Side-chain substitutions in a minibinder against a SnoaL-like protein

The surface that the binder covers is a patch of hydrophobic and positively charged side chains on the target's helices, bordered by loops that offer exposed backbone and a few acidic residues. The target is a SnoaL-like domain-containing protein from Pseudomonadota, and the binder is an 85-residue minibinder.

Target sequence: MKFNDTAPVMTPAGGVPLWLASLAENATLEATVLKRPIEGRADILAVIKHAVSLYEFQHHSYKGTIGDGLYMESYRSQIQGVPIETVVVAHLNEQGETDSVVINHRPLDAALLFSKLMWERVDERFRDCYLTGPEAAAL

Starting binder sequence: LSPEELAALTPEERAIYDASLAQLEIEVREIMRINAEDNLRYIDRRGRELNLSPEQVQAIRDAFLAEHNAQEELNIAAIQRMRNQ

In silico complex, binder last:
């Protein structure tokens, strides 16, 4: 089933997805904006809450199961007025728990902005997972 | 956990497991609250930008909340299944 990808421009079709609610205790999160994986349900939730607060809205263009144990979603959003698009692929184990998540952002300039804003907001123990603008410029 | 793994837990380990899932529910509800507040604020702002009537804005808010609340029910049910499997 295809989610409402033709929702009115101002009516977001979004929400906290099932894969987040079903996180296994030992789940892993990888992402375009992460220098290294984040491991564990508690740590994933700690960073995701900040990501959710950065999005002004989420308009899902696709949500669905894409194979045995695989879930995919795609959504449009804005962060500080800058358009950003996201693809999430999640793996569910035999118990229906999410044990692996990969989150990708585009375009690159929006992803770099997202990374900087996350760095400013996450607990100190996660800051080295994200790039700041100056760090990216020095590469 | 699998049913076999759940059955193998000591009473202390099971209590830790249940507490961890109770905490998951708390965090999921908090993340959903944040998401709803952001989207409702966006709806209100776009309504002003597009000069929509108060009735039009309320209809859009109601439609969003209906979908949001339905998703919350699914999320909580999933957490409860993890406790009972």
């Amino acid at each position: 089933m295809k989610f409402n990808d033709t929702a009115p421009v101002m009516t977001p079709a979004g929400g906290v997805p099932l894969w987040l609610a079903s996180l296994a205790e030992n789940a892993t999160l990888e992402a375009t904006v992460l220098k290294r994986p984040i491991e564990g349900r508690a740590d994933i939730l700690a960073v995701i809450k900040h990501a959710v607060s950065l999005y002004e809205f989420q308009h899902h263009s696709y949500k669905g199961t894409i194979g045995d144990g695989l879930y995919m979603e795609s959504y449009r959003s804005q962060i500080q007025g800058v358009p950003i698009e996201t693809v999430v692929v999640a793996h569910l184990n035999e118990q229906g728990e999410t044990d692996s998540v990969v989150i990708n952002h585009r375009p690159l300039d929006a992803a770099l902005l997202f990374s900087k804003l996350m760095w400013e907001r996450v607990d100190e123990r996660f800051r080295d997972c994200y790039l700041t603008g100056p760090e990216a410029a020095a590469l | 956990l699998s049913p076999e793994e759940l059955a193998a837990l000591t009473p202390e380990e099971r209590a830790i497991y249940d507490a961890s899932l109770a905490q998951l529910e708390i965090e999921v509800r908090e993340i959903m609250r944040i998401n709803a507040e952001d989207n409702l604020r966006y709806i209100d702002r776009r309504g002003r930008e597009l000069n929509l009537s108060p009735e039009q804005v309320q209809a859009i808010r109601d439609a969003f909340l209906a979908e949001h609340n339905a998703q919350e029910e699914l999320n909580i049910a999933a957490i409860q299944r993890m406790r009972n499997q």

The binder's second helix makes most of the contacts, running from target R41 and L45 past V52 to E56 and M10. Its third helix follows the target from M10 to S22, and its N-terminal loop reaches target Q95 and E97. All structures and outcomes here are computed rather than measured, and real binding may differ.

1. The first round substitutes S to D at position 2, in the binder's N-terminal loop, where serine rests against target Q95. The variant shows far poorer predicted binding than the starting design, which is retained. It cannot be placed reliably on the target, so its contacts are unknown. One possibility is that the new negative charge is unwelcome near target E97.

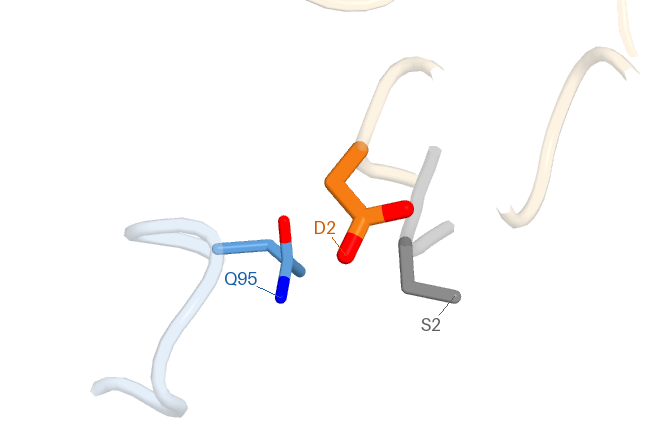
S to D at position 2, overlaid on the earlier design's pose near target Q95, with the old side chain gray, the new one orange and target residues blue. Throughout, dashed lines are the polar contacts of just the one model drawn; the text follows the consensus of the predictions, so the two can differ.

2. The binder is altered by F to I at position 64, a third-helix site that grazes target P12. Its predicted grip stays about as it was, and the substitution is not kept. Isoleucine brushes target T11 and P12, suggesting that so light a contact does not need an aromatic ring.

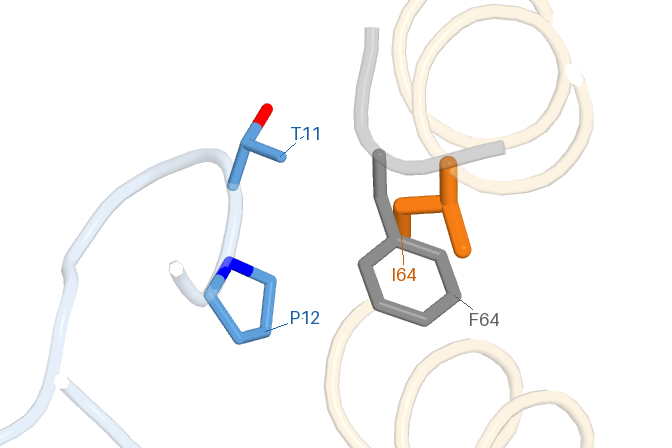
F to I at position 64, beside target T11 and P12.

3. This round substitutes L to M at position 1, where the binder has a backbone hydrogen bond to target E97. The likely effect is that binding gets far stronger, and the variant becomes the best design so far. Methionine keeps that bond. Elsewhere, binder Y42 gains a hydrogen bond to the backbone of target P8, while binder S2, E27 and I34 lose contact with target Q95, L45 and S53, respectively. These scattered changes do not explain so large a gain.

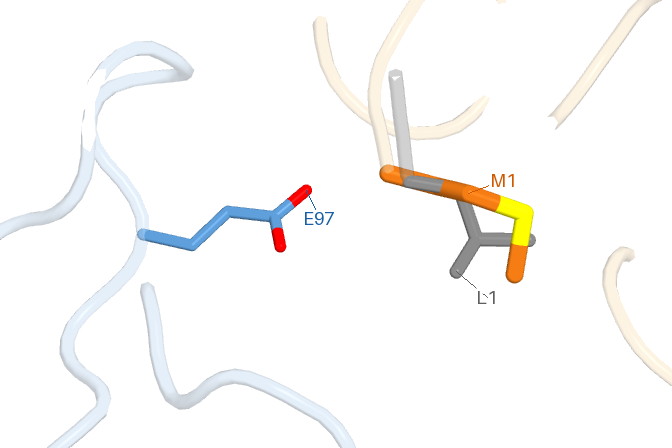
L to M at position 1, beside target E97.

4. With binder M1 carried forward, the substitution is N to H at position 35, where the second helix lies against target V52. The variant shows far poorer modelled binding and is dropped. Histidine lies against target G15 instead. Its larger, rigid ring may be unable to occupy the space that suits asparagine.

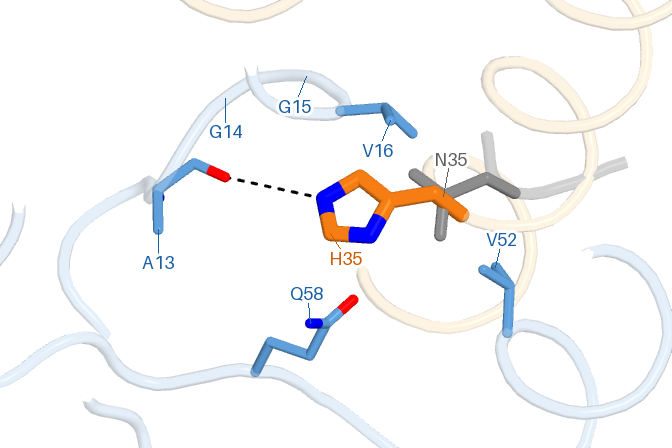
N to H at position 35, among target G15, V16, V52 and Q58.

5. The binder is altered by R to I at position 46, in the second helix, where arginine skims target F3, A7, P8 and V9. Its predicted grip is greatly loosened, so arginine stays. Isoleucine finds no stable contact, binder N35 parts from target V52, and binder Y42 loses its hydrogen bond to target P8. A short, branched side chain probably lacks the reach and polarity to engage this end of the target.

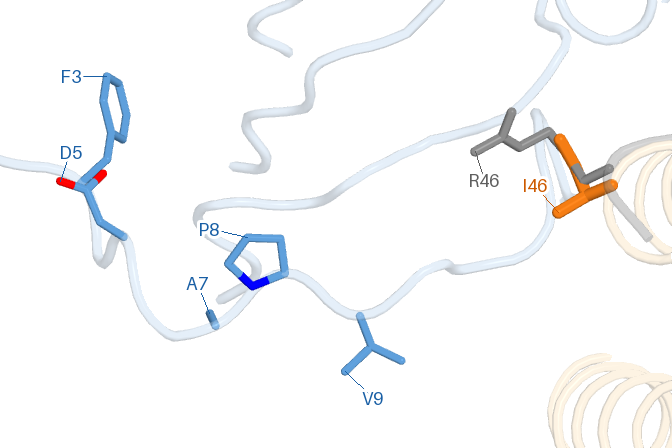
R to I at position 46, with target F3, D5, A7, P8 and V9.

6. Next comes Y to V at position 17, a second-helix site in faint contact with target E97. Binding is expected to get far weaker, and the substitution is discarded. No dependable bound arrangement emerges. The faint contact hardly accounts for this, so tyrosine may matter for supporting the binder's own fold, and valine is also a poor helix former.

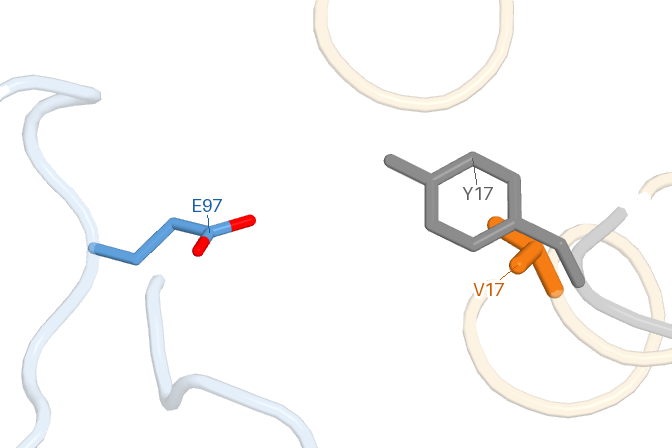
Y to V at position 17, near target E97.

7. This round substitutes I to E at position 31, where the second helix nestles against target V16, K49 and V52. The variant shows far poorer computed binding and is set aside. Its placement on the target is uncertain. Although target K49 offers a positive charge, pressing a carboxylate between valines probably costs more in lost hydration than an ion pair could repay.

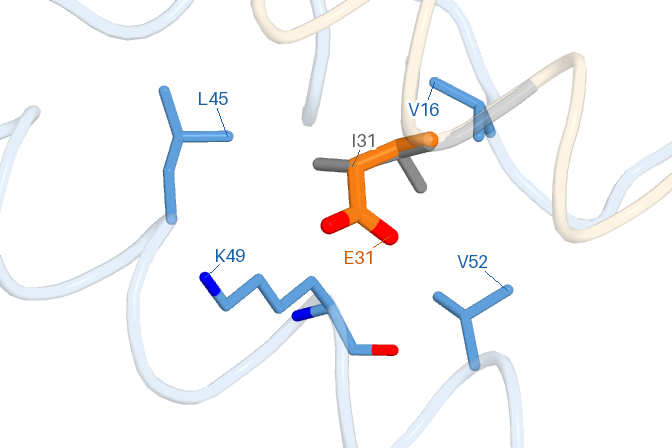
I to E at position 31, overlaid on the earlier design's pose with target V16, L45, K49 and V52.

8. The binder is altered by L to Q at position 21, in the second helix, where leucine just reaches target R41. Its modelled grip is loosened, and leucine remains. Glutamine does hydrogen-bond to target R41, while binder S20 gains a hydrogen bond to target E25 and binder R46 settles against target V9. These gains do not explain the decline, which may reflect a loss of leucine's hydrophobic packing within the binder.

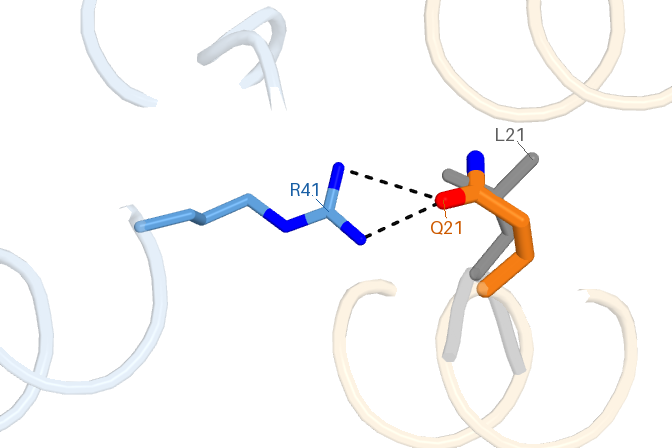
L to Q at position 21, beside target R41.

9. The substitution is D to N at position 38, where the second helix hydrogen-bonds to target S53. Binding is predicted to get stronger, making this variant, with M1 and N38, the best design so far. Asparagine hydrogen-bonds to the backbone of target V52, S53 and Y55 and leans on target E56. Unlike aspartate, it can donate to backbone carbonyls and is not repelled by glutamate, which plausibly explains the gain. Binder E27 also gains contact with target L45 and a salt bridge to target K49, and binder E30 meets that lysine too. Binder N35 and Y42 give up their links to target V52 and P8.

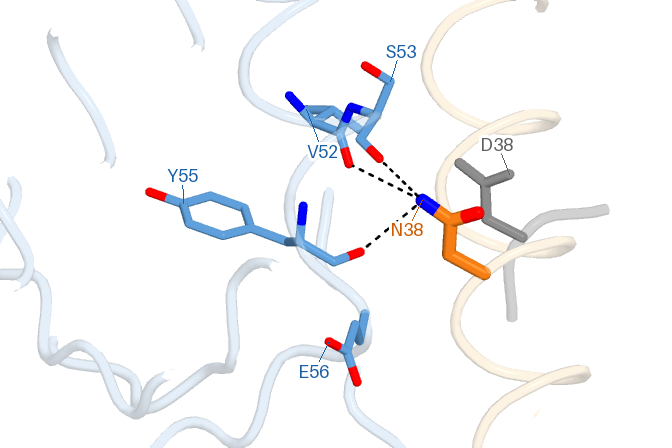
D to N at position 38, with target V52, S53, Y55 and E56.

10. On this updated design, the round substitutes I to E at position 31, where isoleucine now sits among target V16, L20, K49 and V52. The variant shows far poorer predicted binding and is not kept. Glutamate only grazes the valines, and binder E27 and E30 lose their hold on the target helix bearing L45 and K49. New contacts elsewhere, including a salt bridge from binder E67 to target K63, do not compensate. The same result in both backgrounds suggests that this site needs a nonpolar side chain.

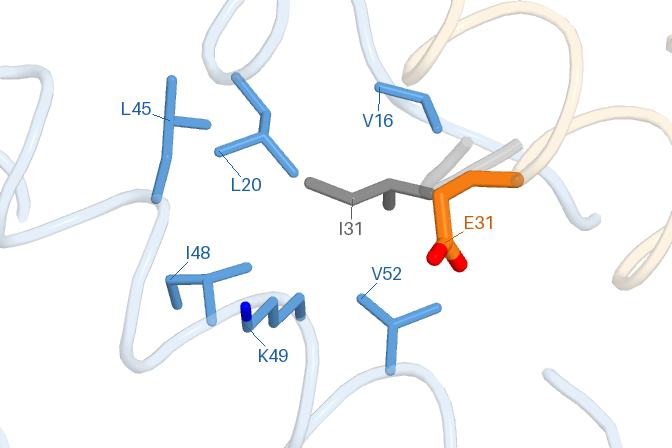
I to E at position 31, among target V16, L20, L45, I48, K49 and V52.

11. The binder is altered by M to W at position 32, a second-helix site resting on target V16. Its computed grip is greatly loosened, so methionine stays. Tryptophan still meets that valine, but binder N39 and N75 lose their hydrogen bonds to the backbone of target Q58 and V16. Binder N75 picks up target L18, and binder R46 leaves target V9. The bulky ring may wedge the surfaces apart where flexible methionine fits.

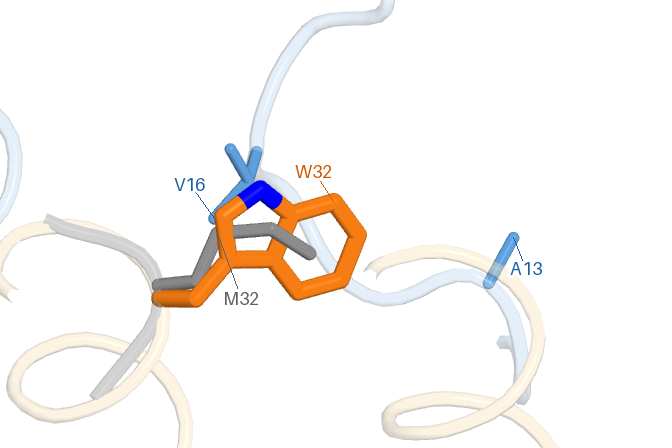
M to W at position 32, beside target A13 and V16.

12. Next is E to K at position 27, in the second helix, where glutamate lies along target L45 and forms a salt bridge with target K49. The expected effect is weaker binding, and glutamate is retained. Lysine keeps the leucine contact but loses the salt bridge, which binder E30 takes over. Binder I43 gains target M10, while binder R46 and I60 lose target V9. Placing a positive charge beside the target's lysine is the likely penalty.

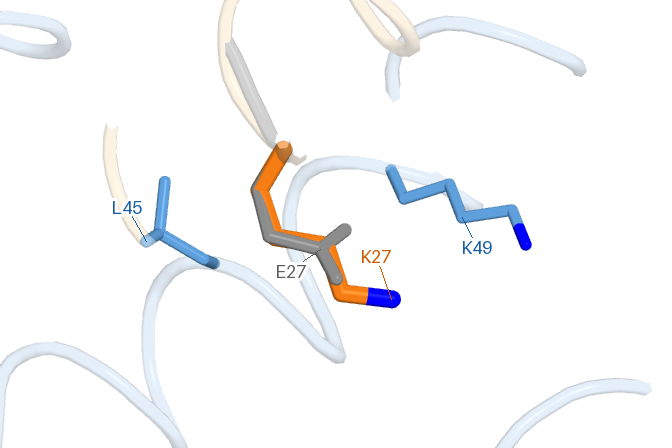
E to K at position 27, beside target L45 and K49.

13. This round substitutes I to F at position 60, where the third helix presses on target V9 and M10. The variant shows essentially unchanged predicted binding and is not adopted. Phenylalanine touches the same residues, so this loop seems to accommodate a larger hydrophobic group without rewarding it.

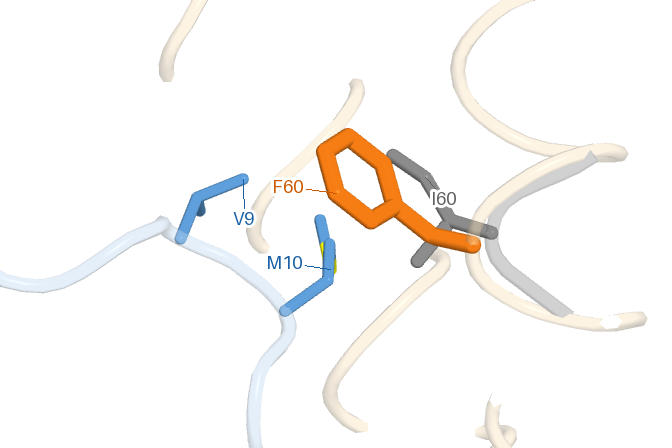
I to F at position 60, beside target V9 and M10.

14. The binder is altered by L to M at position 74, a third-helix site in marginal contact with target L18. Its modelled grip is kept about as it was, and the best design so far stands. Methionine is equally peripheral, which probably explains the tolerance. Binder R46 and I60 lose contact with target V9 at no evident cost.

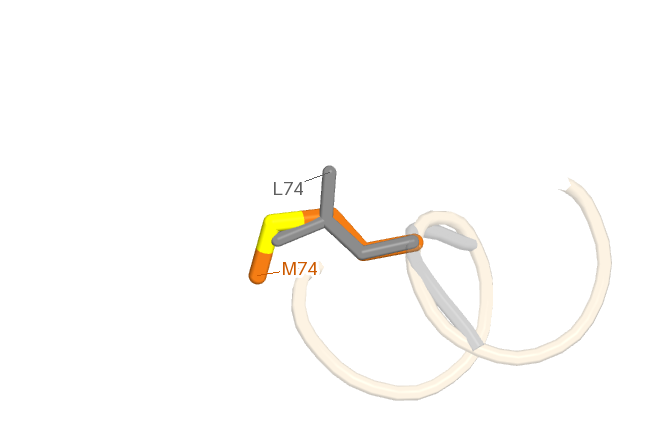
L to M at position 74, with no target residue near enough to be drawn.

15. The substitution is N to L at position 75, in the third helix, where asparagine hydrogen-bonds to the backbone of target V16 and touches target A21. Binding is predicted to get weaker, so asparagine stays. Leucine contacts target V16, L18 and A21, but its side chain cannot make the hydrogen bond. Binder Q71 bonds to that backbone instead, and binder E30 parts from target K49. Extra nonpolar contact apparently does not replace a well-placed amide.

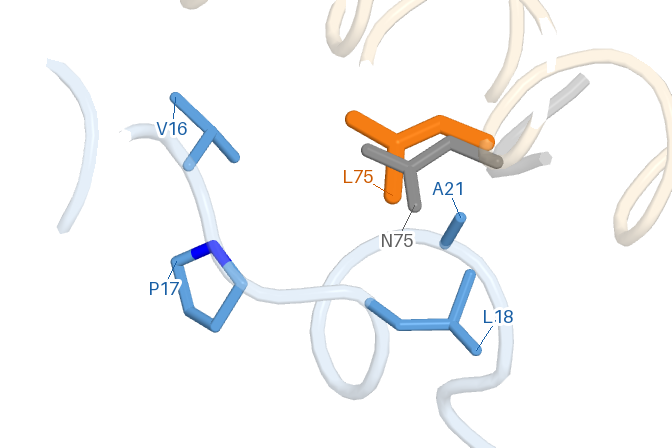
N to L at position 75, with target V16, P17, L18 and A21.

16. This round substitutes F to L at position 64, whose ring now rests on target P12. The variant shows about the same computed binding and is not carried forward. Leucine only brushes the proline. Together with round 2, this suggests that several hydrophobic side chains serve about equally here.

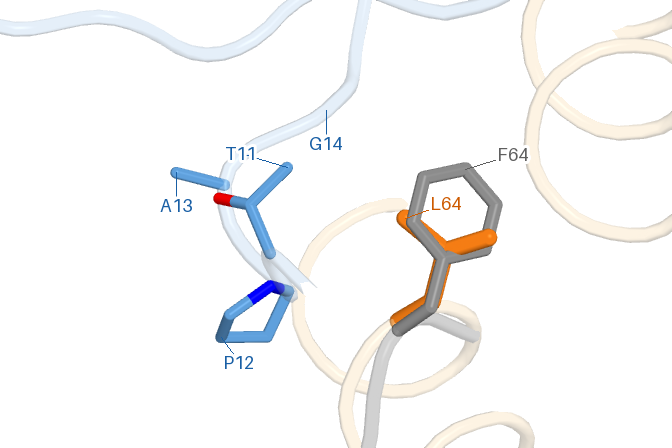
F to L at position 64, with target T11, P12, A13 and G14.

The best design overall comes from round 9, combining L to M at position 1 with D to N at position 38. It is predicted to bind far better than the start, and its interface is modelled with confidence.

Final binder sequence: MSPEELAALTPEERAIYDASLAQLEIEVREIMRINAENNLRYIDRRGRELNLSPEQVQAIRDAFLAEHNAQEELNIAAIQRMRNQ

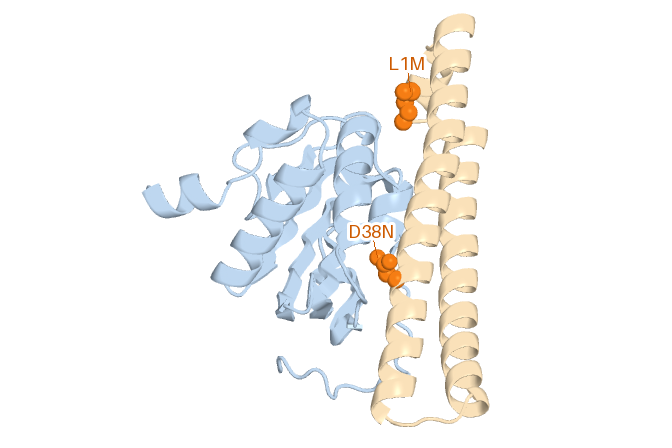
The final complex, with the target pale blue, the binder pale orange and the side chains that differ from the start as orange spheres.

The predictions favor a binder whose second helix presents a hydrophobic center, with I31 against target V16, L20, K49 and V52, and flexible M32 beside it. Around this center they favor asparagines at binder positions 35, 38 and 75, with N38 and N75 hydrogen-bonding to target backbone. They also favor an acid at binder position 27 facing target K49, and a long arginine at position 46 reaching the target's N-terminal loop. Binder M1, S2, Y17 and L21 are preferred over the alternatives tried, for less certain reasons, while positions 60, 64 and 74 tolerate the hydrophobic swaps tested. The predictions argue against an acid at binder position 2, 31 or 38, a positive charge at 27, bulky rings at 32 or 35, and nonpolar replacements at 46 or 75.